# Side-chain and backbone recognition of LSm3 by a nanobody

## The target surface

A site built largely from β-strands poses a mixed chemical problem. A binder must cover exposed methionine, isoleucine and tyrosine side chains, find partners for any backbone groups it buries, and accommodate the charged residues nearby. The target here is the eukaryotic U6 snRNA-associated Sm-like protein LSm3, and the binder is a 125-residue nanobody.

Target sequence: MGDKSNGNQERGQIAQPLDLVRLSLDERIYVKMRGDRELRGVLHAYDQHMNMILGEVEEIATIVDLDSPNPDQVQKVSRNIDMMYVRGDGVILVSPPMKA

Starting nanobody: EVQLQASGGGFVQPGGSLRLSCAASGYLSKDIAIGWFRQAPGKEREFVSAITLSSDDVTYYADSVKGRFTISRDNSKNTVYLQMNSLRAEDTATYYCAPIRETGFSGYSGSYNYWGQGTQVTVSS

Co-folded model of the target and the binder:
């Protein structure tokens, strides 16, 4: 095994969720959370349990008012967050933004 | 409401070391992490390192500092440290510490500025 230790990772070769996260460091990502919450933000750091530190975050939450006369009516609320810690046990899906 | 104060900056030559401190005035919940950030003139503030305050003390590092910087904490002093070794000119910046919560924060909350004043680190030959 000579000098073949230099591996390059090509964009788009995602086999496991952690591979996608590793390739997305310092990029804006999309995170789907439990409880109908969605996050878009810059990935600063992550670990093997998919805990993450995100910056410049836009959070969108979907709220259903069960007392509403329209049972299909949902409300989306958003807020901007400078920095947040995301627990990996609440993450459903991680992906790059579709428009990127 | 917790306030964090960064200190320990200074002038150092390339290859040198400094240790920064982030002292809390108030209770630090185990539901947060403490992060170090830096900003050089004309650049955006960037993430450097973070440590969770849970029982496991999980640490995080930006790729640019991994292997050179070590984050740690001393619960008895309510303080987080950033040991910076093998410093380079590119590490020159104002360093800030800030709490990172699951609920997040904006740079201001009412009259409170989470970023504070920071501490200057200058690496120059």
């Amino acid at each position: 095994m000579g000098d073949k230790s230099n591996g390059n990772q090509e964009r788009g070769q995602i086999a496991q969720p952690l591979d996608l996260v590793r390739l997305s460091l310092d990029e804006r990502i999309y995170v789907k959370m439990r409880g109908d919450r969605e996050l878009r933000g810059v990935l600063h750091a992550y670990d093997q349990h998919m805990n993450m530190i995100l910056g410049e975050v836009e959070e969108i939450a979907t709220i259903v008012d069960l007392d509403s006369p329209n049972p299909d009516q949902v409300q989306k609320v958003s807020r901007n967050i400078d920095m947040m810690y995301v627990r990996g046990d609440g993450v459903i899906l991680v992906s790059p933004p579709m428009k990127a | 409401e917790v306030q964090l104060q960064a200190s320990g900056g200074g002038f150092v030559q390339p290859g040198g070391s400094l240790r920064l401190s982030c002292a809390a005035s108030g209770y630090l919940s185990k539901d947060i992490a403490i992060g170090w950030f830096r900003q050089a003139p004309g650049k955006e503030r960037e993430f450097v390192s973070a440590i969770t305050l849970s029982s496991d003390d999980v640490t995080y590092y930006a790729d640019s500092v991994k292997g050179r910087f070590t984050i740690s904490r001393d619960n008895s002093k309510n303080t987080v440290y950033l040991q910076m070794n093998s410093l380079r000119a590119e590490d020159t910046a104002t360093y800030y510490c800030a709490p990172i919560r699951e609920t997040g924060f904006s740079g201001y909350s009412g009259s409170y500025n989470y970023w504070g004043q920071g501490t200057q680190v200058t690496v120059s030959s």

All structures, and all verdicts on whether a swap helps, harms or preserves binding, are computed rather than measured. Numbering is sequential along each chain and follows no antibody scheme. Each round modifies the parent, meaning the best design so far, and is compared with it.

Initially, the binder's framework residues Phe37, Phe47 and Tyr60 cover a target patch that includes Ala45, Ile53, Met83 and Tyr85. Its third complementarity-determining loop, CDR3, runs alongside the target segment from Arg79 to Arg87.

## CDR2 and CDR3 around target Tyr85

Round 1 tests T52L+V58I+I100L+S106P, a far poorer predicted binder. In the parent, Ile100 nestles among target Ile53, Met83, Met84 and Tyr85, and binder Thr52 also meets that tyrosine. The variant cannot be placed reliably, so its contacts are unknown. Leucine's different branching may fit badly, or proline may distort the loop.

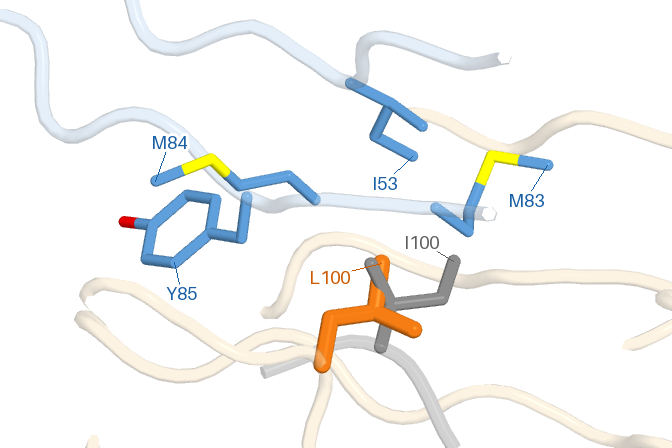
I100L beside target Ile53, Met83, Met84 and Tyr85, with the old side chain gray, the new one orange and target residues blue. Throughout, dashed lines are the polar contacts of just the one model drawn; only those that persist from model to model count as bonds in the text.

Round 2, E102L+G104F, underperforms severely in silico and yields no dependable complex. Leucine cannot reproduce the salt bridge from binder Glu102 to target Arg87. Phenylalanine also adds bulk where Gly104 only grazes target Ile81, Met83 and Met84, so either swap could be responsible.

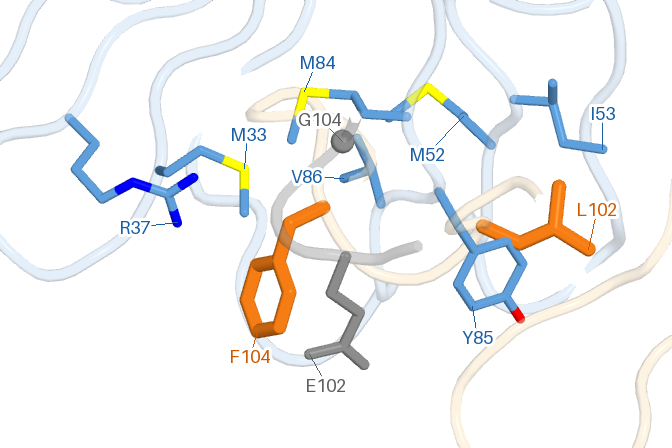
E102L+G104F laid onto the parent's pose, near target Met33, Arg37, Met84 and Tyr85.

In round 3, R101Y+T103S+G104P+S106G is predicted to diminish binding greatly. The parent's Arg101, Thr103 and Ser106 hydrogen-bond to target Tyr85, Arg79 and Asn80, respectively. Each bond involves backbone, so reshaping the loop could disturb them together, although the variant's placement is too uncertain to show this.

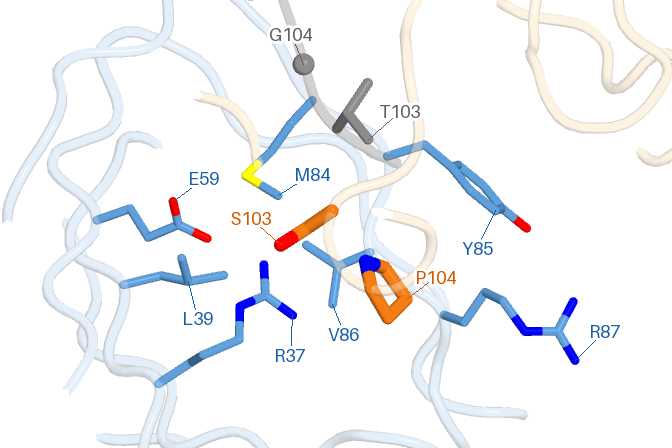
G104P and T103S superimposed on the parent's pose, near target Arg37, Leu39, Met84 and Tyr85.

Round 4 combines T52V+V58S+R101K+G107E and is inferior by the score. Val52 and Lys101 preserve the contacts with target Tyr85, and position 58 still skims target Asp47. Glu107, however, loses the glycine's backbone bond to target Asp82. The binder shifts, and its Phe105 gives up backbone bonds to target Asp82 and Met83. An acid placed near Asp82 is a plausible cause.

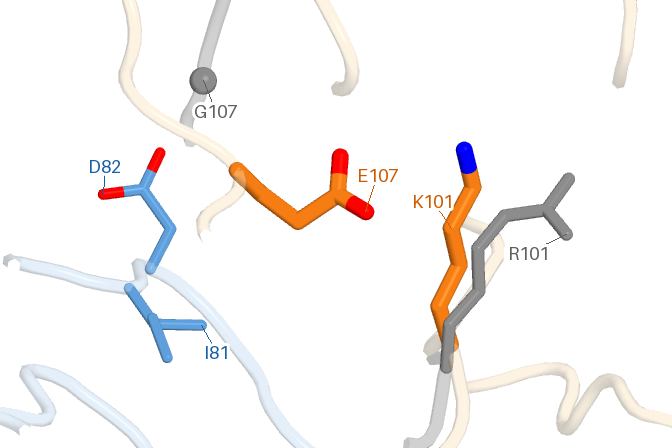
R101K and G107E with target Ile81 and Asp82.

Round 5, T52V+S54D, outperforms the parent in silico, and both swaps are carried forward. Val52 rests on target Tyr85 as threonine did, but offers a methyl in place of a hydroxyl, which may suit the aromatic ring. Position 54 has no lasting contact before or after, while binder Trp115 gains one with target Met83. Neither swap can be credited alone.

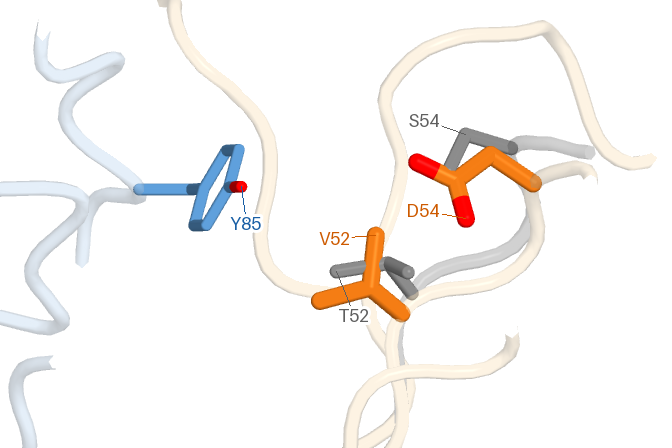
T52V+S54D with target Tyr85.

With R101W+G104Y, round 6 gives a much poorer predicted binder. Arg101 holds target Tyr85 through its backbone, an interaction that a larger side chain does not inherently improve. Two bulky rings may crowd the loop, but no trustworthy arrangement emerges to confirm it.

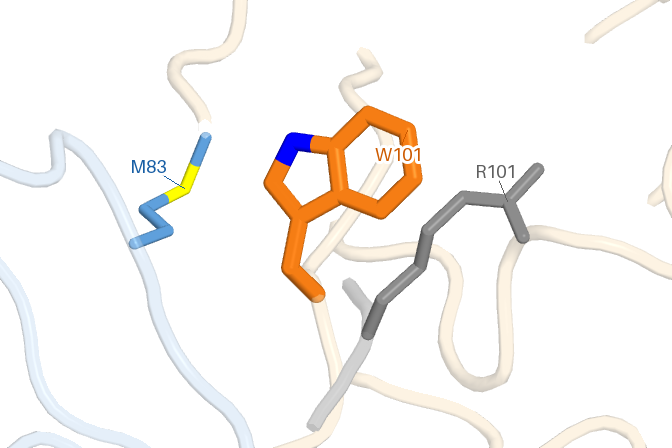
R101W beside target Met83.

Round 7 introduces E102R+F105N, which is predicted to diminish binding. Arg102 still lies against target Arg87, but a salt bridge becomes a pair of neighboring positive charges. Asn105 lacks the phenylalanine's backbone bonds to target Asp82 and Met83 and merely brushes target Arg37. Charge repulsion probably contributes.

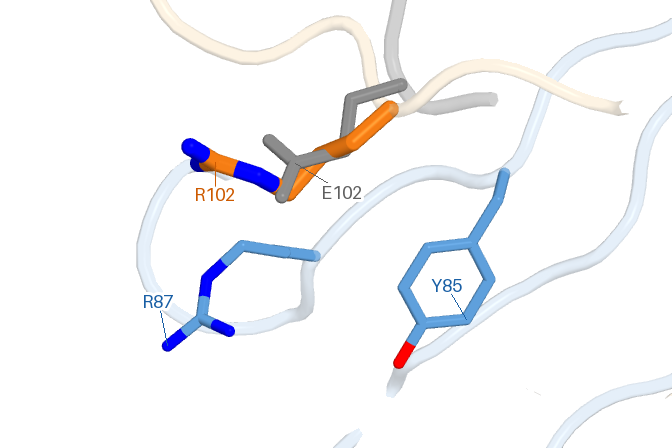
E102R beside target Tyr85 and Arg87.

## The CDR3 backbone and its neighbors

Round 8, I32Y+R101P+T103A+F105S, is superior by the score and becomes the parent. As the binder repositions, Pro101 retains the backbone bond to target Tyr85. Ala103 trades threonine's bond to target Arg79 for another backbone bond to Tyr85, and fits against target Met33 and Met84. Binder Ala50 also reaches target Ile53. Ser105 relinquishes the phenylalanine's bonds, and position 32 stays off the interface. Proline's rigidity and alanine's small size may together favor this strand-like pairing.

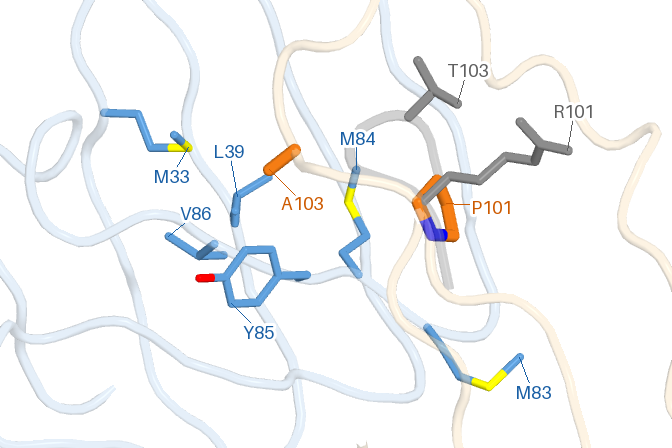
T103A and R101P near target Met33, Met84 and Tyr85, with the old binder laid onto the new pose.

In round 9, Y32Q+S105Y+Y108R+S109P leaves predicted binding essentially unchanged and is not retained. Positions 32, 105 and 109 have no steady partner in either design. Arg108 drops the tyrosine's contact with target Ile81, while binder Phe47 and Ile100 lose touch with target Ala45 and Ile53, respectively. The contacts do not explain why these losses cost so little.

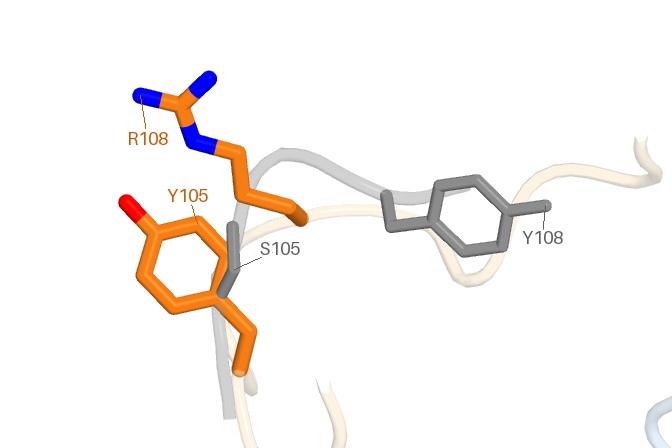
Y108R and S105Y, with the old binder laid onto the new pose and no target residue near enough to draw.

Round 10, V58T+I100R+P101N+S109G, is far inferior by the score, and no reliable binding mode is found. Arginine would bring a charge into the largely nonpolar target cluster that Ile100 occupies, and Asn101 removes proline's backbone constraint. These seem likelier causes than the swaps at 58 and 109, where the parent makes little or no contact.

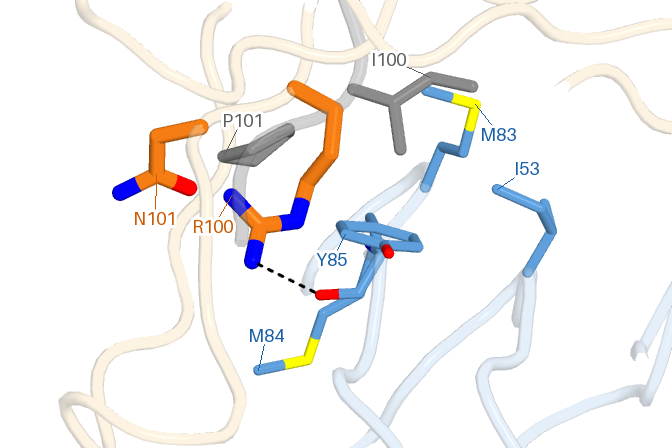
I100R and P101N with target Ile53, Met83, Met84 and Tyr85.

Round 11 applies P101G+A103S+S105Y+S109G and underperforms heavily in silico. The backbone bonds to target Tyr85 survive, but the binder shifts. Ser103 loses alanine's contact with target Met33 while gaining a backbone bond to target Arg37. Tyr105 remains unengaged, and Gly109 only skims the surface. The added glycines may loosen the loop, and serine may suit the methionines less well.

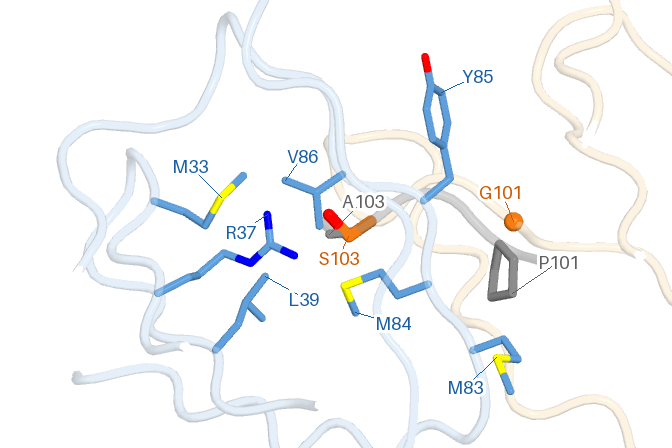
A103S and P101G among target Met33, Arg37, Met84 and Tyr85.

Round 12 brings I34V+D54S+P101R+A103T, a much poorer predicted binder. Binder positions 34 and 54 remain unengaged, and both backbone bonds to target Tyr85 persist. Thr103 keeps target Met84 but exchanges Met33 for Val86. These modest contact changes hardly explain so large a drop, though lost rigidity at 101 and branching at 103 may contribute.

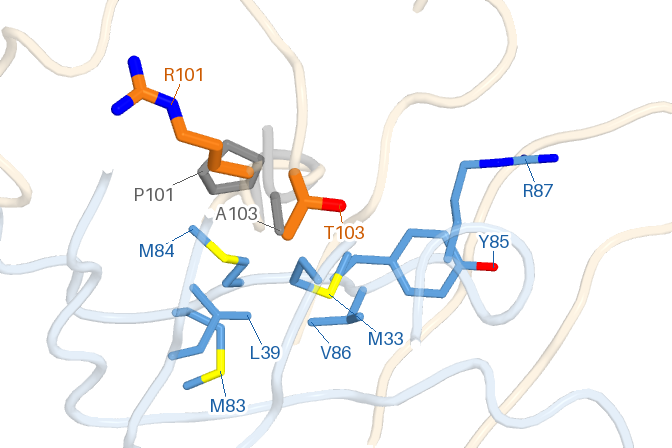
A103T and P101R among target Met33, Met84, Tyr85 and Val86.

## The rim near target Ile81 and Arg37

In round 13, K30P+S111D performs about like the parent in silico and is not kept. Neither position engages the target steadily before or after, which probably explains the tolerance.

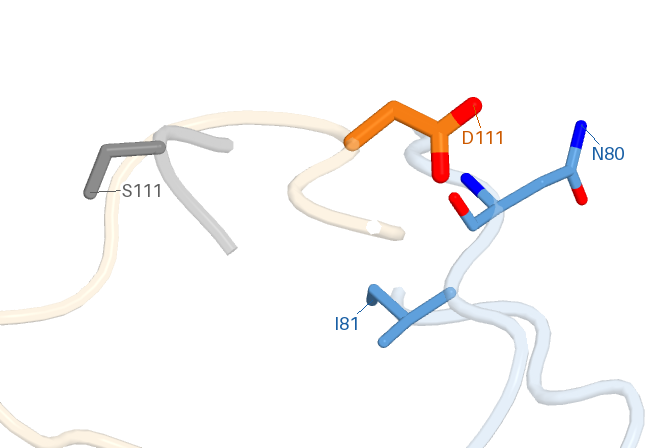
S111D near target Asn80 and Ile81, with the old binder laid onto the new pose.

Round 14, Y108I+S109R, is comparable by the score, so the parent stands. Ile108 replaces the tyrosine's packing against target Ile81 with a backbone bond to target Arg79, possibly an even trade. Position 109 still has no lasting partner.

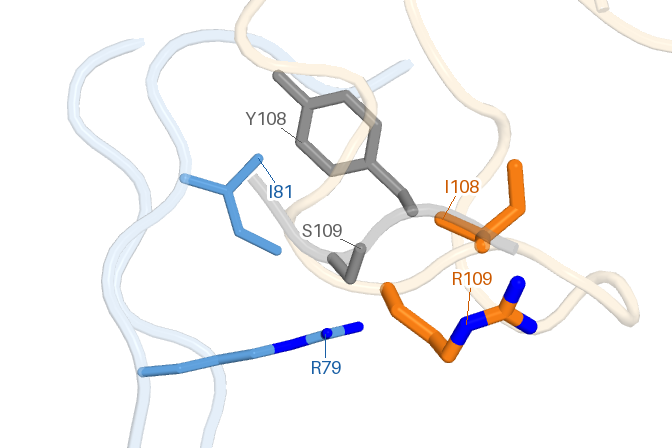
Y108I+S109R with target Arg79 and Ile81.

With A50M+V52A+P99S+Y108D, round 15 is predicted to diminish binding. Met50 keeps target Ile53 and joins Ala52 on target Tyr85. Ser99 loses a faint contact with target Met83, and Asp108 leaves target Ile81. Binder Tyr60 exchanges packing against target Ala45 and Tyr46 for contacts with Asn51, while binder Phe47 loses target His44. Resizing the CDR2 side chains may unsettle this framework patch, outweighing binder Ala103's new contact with target Leu39.

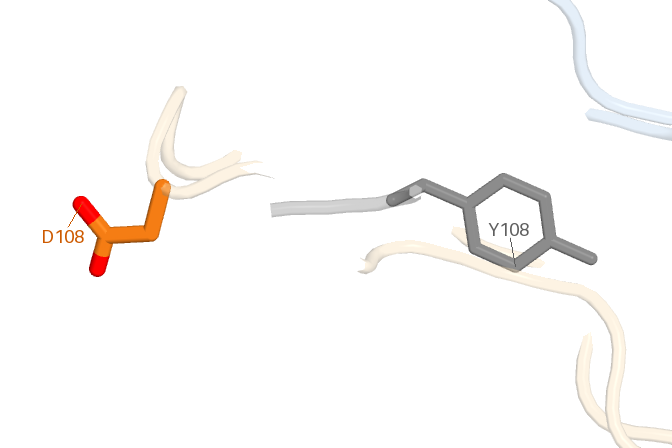
Y108D, with the old binder laid onto the new pose and no target residue near enough to draw.

Round 16, I34V+G104P+G110R+S111D, is predicted to boost binding, and all four swaps are carried forward. Where glycine only grazed target Arg37, Pro104 rests against it and forms a backbone bond. Previously unengaged, position 111 now lies against target Ile81 and position 110 brushes it, while 34 stays clear. Binder Gly107 and Ser109 gain hydrogen bonds to target Arg37 and Glu59, respectively, and binder Tyr108 meets target Ile63. Proline may help organize the loop, though its effect is not isolated and the same swap was part of round 3's loss.

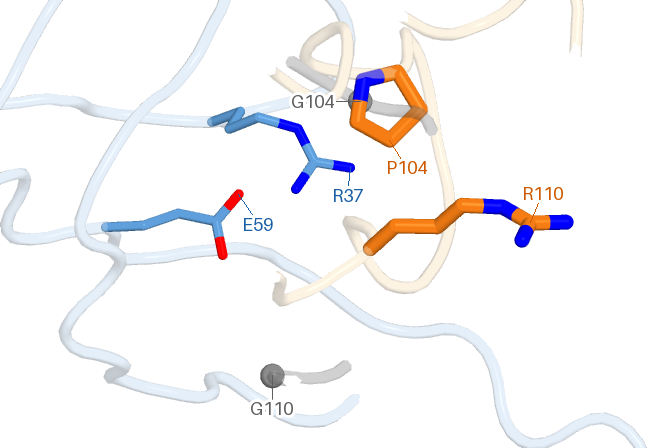
G104P and G110R with target Arg37 and Glu59.

Round 17 tests P101Y+P104G+R110P+D111S, which underperforms in silico. Tyr101 keeps the backbone bond to target Tyr85, but Gly104 scarcely reaches target Arg37, and positions 110 and 111 leave target Ile81. The contacts just gained by binder residues 107 to 109 also vanish, suggesting that this stretch engages as a unit.

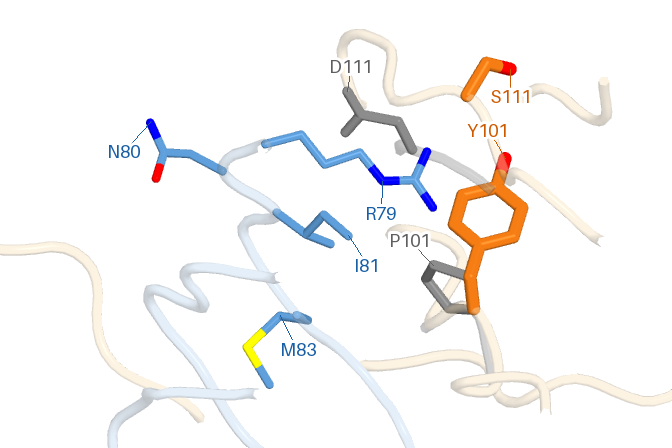
P101Y and D111S with target Arg79, Asn80, Ile81 and Met83.

In round 18, P101V+P104T+S105Y+Y108G is far inferior by the score. Thr104 loses proline's hold on target Arg37, Gly108 gives up target Ile63, and the shifted binder's Ala103 leaves target Met33. There are gains too: Val101 and Tyr105 add backbone bonds to target Met83 and Arg37, respectively, and binder Glu102 forms a salt bridge with target Arg87. Lost packing and the removal of two prolines may outweigh them.

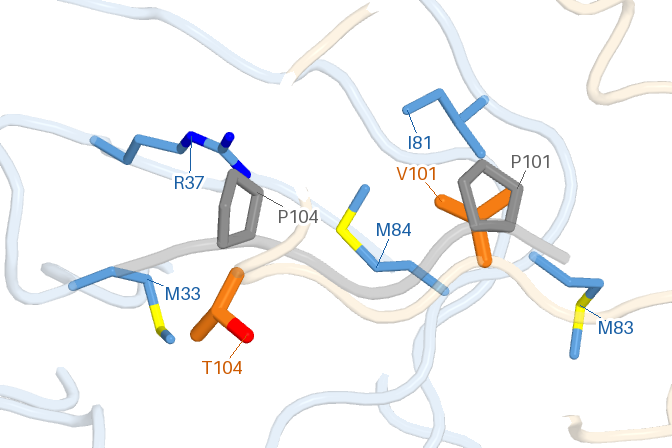
P101V and P104T among target Met33, Arg37, Ile81, Met83 and Met84.

## The whole interface

The best design comes from round 16 and carries I32Y+I34V+T52V+S54D+R101P+T103A+G104P+F105S+G110R+S111D. It is a far better predicted binder than the start, with a confidently modelled interface.

Final nanobody: EVQLQASGGGFVQPGGSLRLSCAASGYLSKDYAVGWFRQAPGKEREFVSAIVLDSDDVTYYADSVKGRFTISRDNSKNTVYLQMNSLRAEDTATYYCAPIPEAPSSGYSRDYNYWGQGTQVTVSS

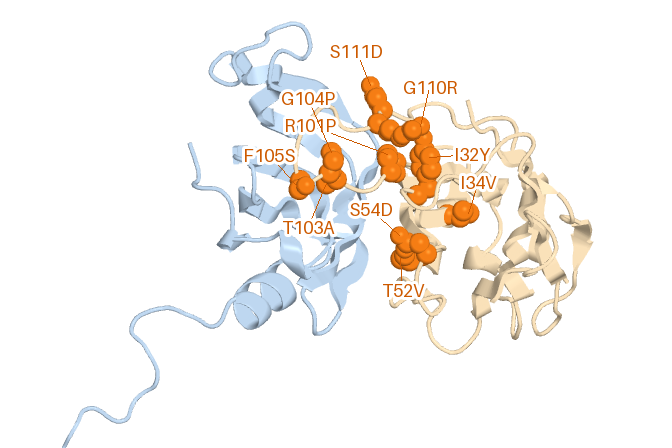
The final complex, with the target pale blue, the binder pale orange and side chains that differ from the start as orange spheres.

Because swaps always came in groups, preferences at single positions are inferences. The predictions favor nonpolar cover for target Ile53, Met83, Met84 and Tyr85, supplied by binder aromatics at 37, 47, 60 and 115, compact Ala50 and Val52, and Ile100. They also favor a constrained CDR3, with Pro101 and a small Ala103 pairing with the backbone of target Tyr85, Glu102 beside target Arg87, and Pro104 against target Arg37. Binder Tyr108, Ser109 and Asp111 extend the interface at the rim.

The predictions disfavor designs that replace Ile100, put a positive charge beside target Arg87 or an acid beside target Asp82, place aromatic rings at binder positions 101 or 104, enlarge Ala103, or remove the prolines at 101 and 104.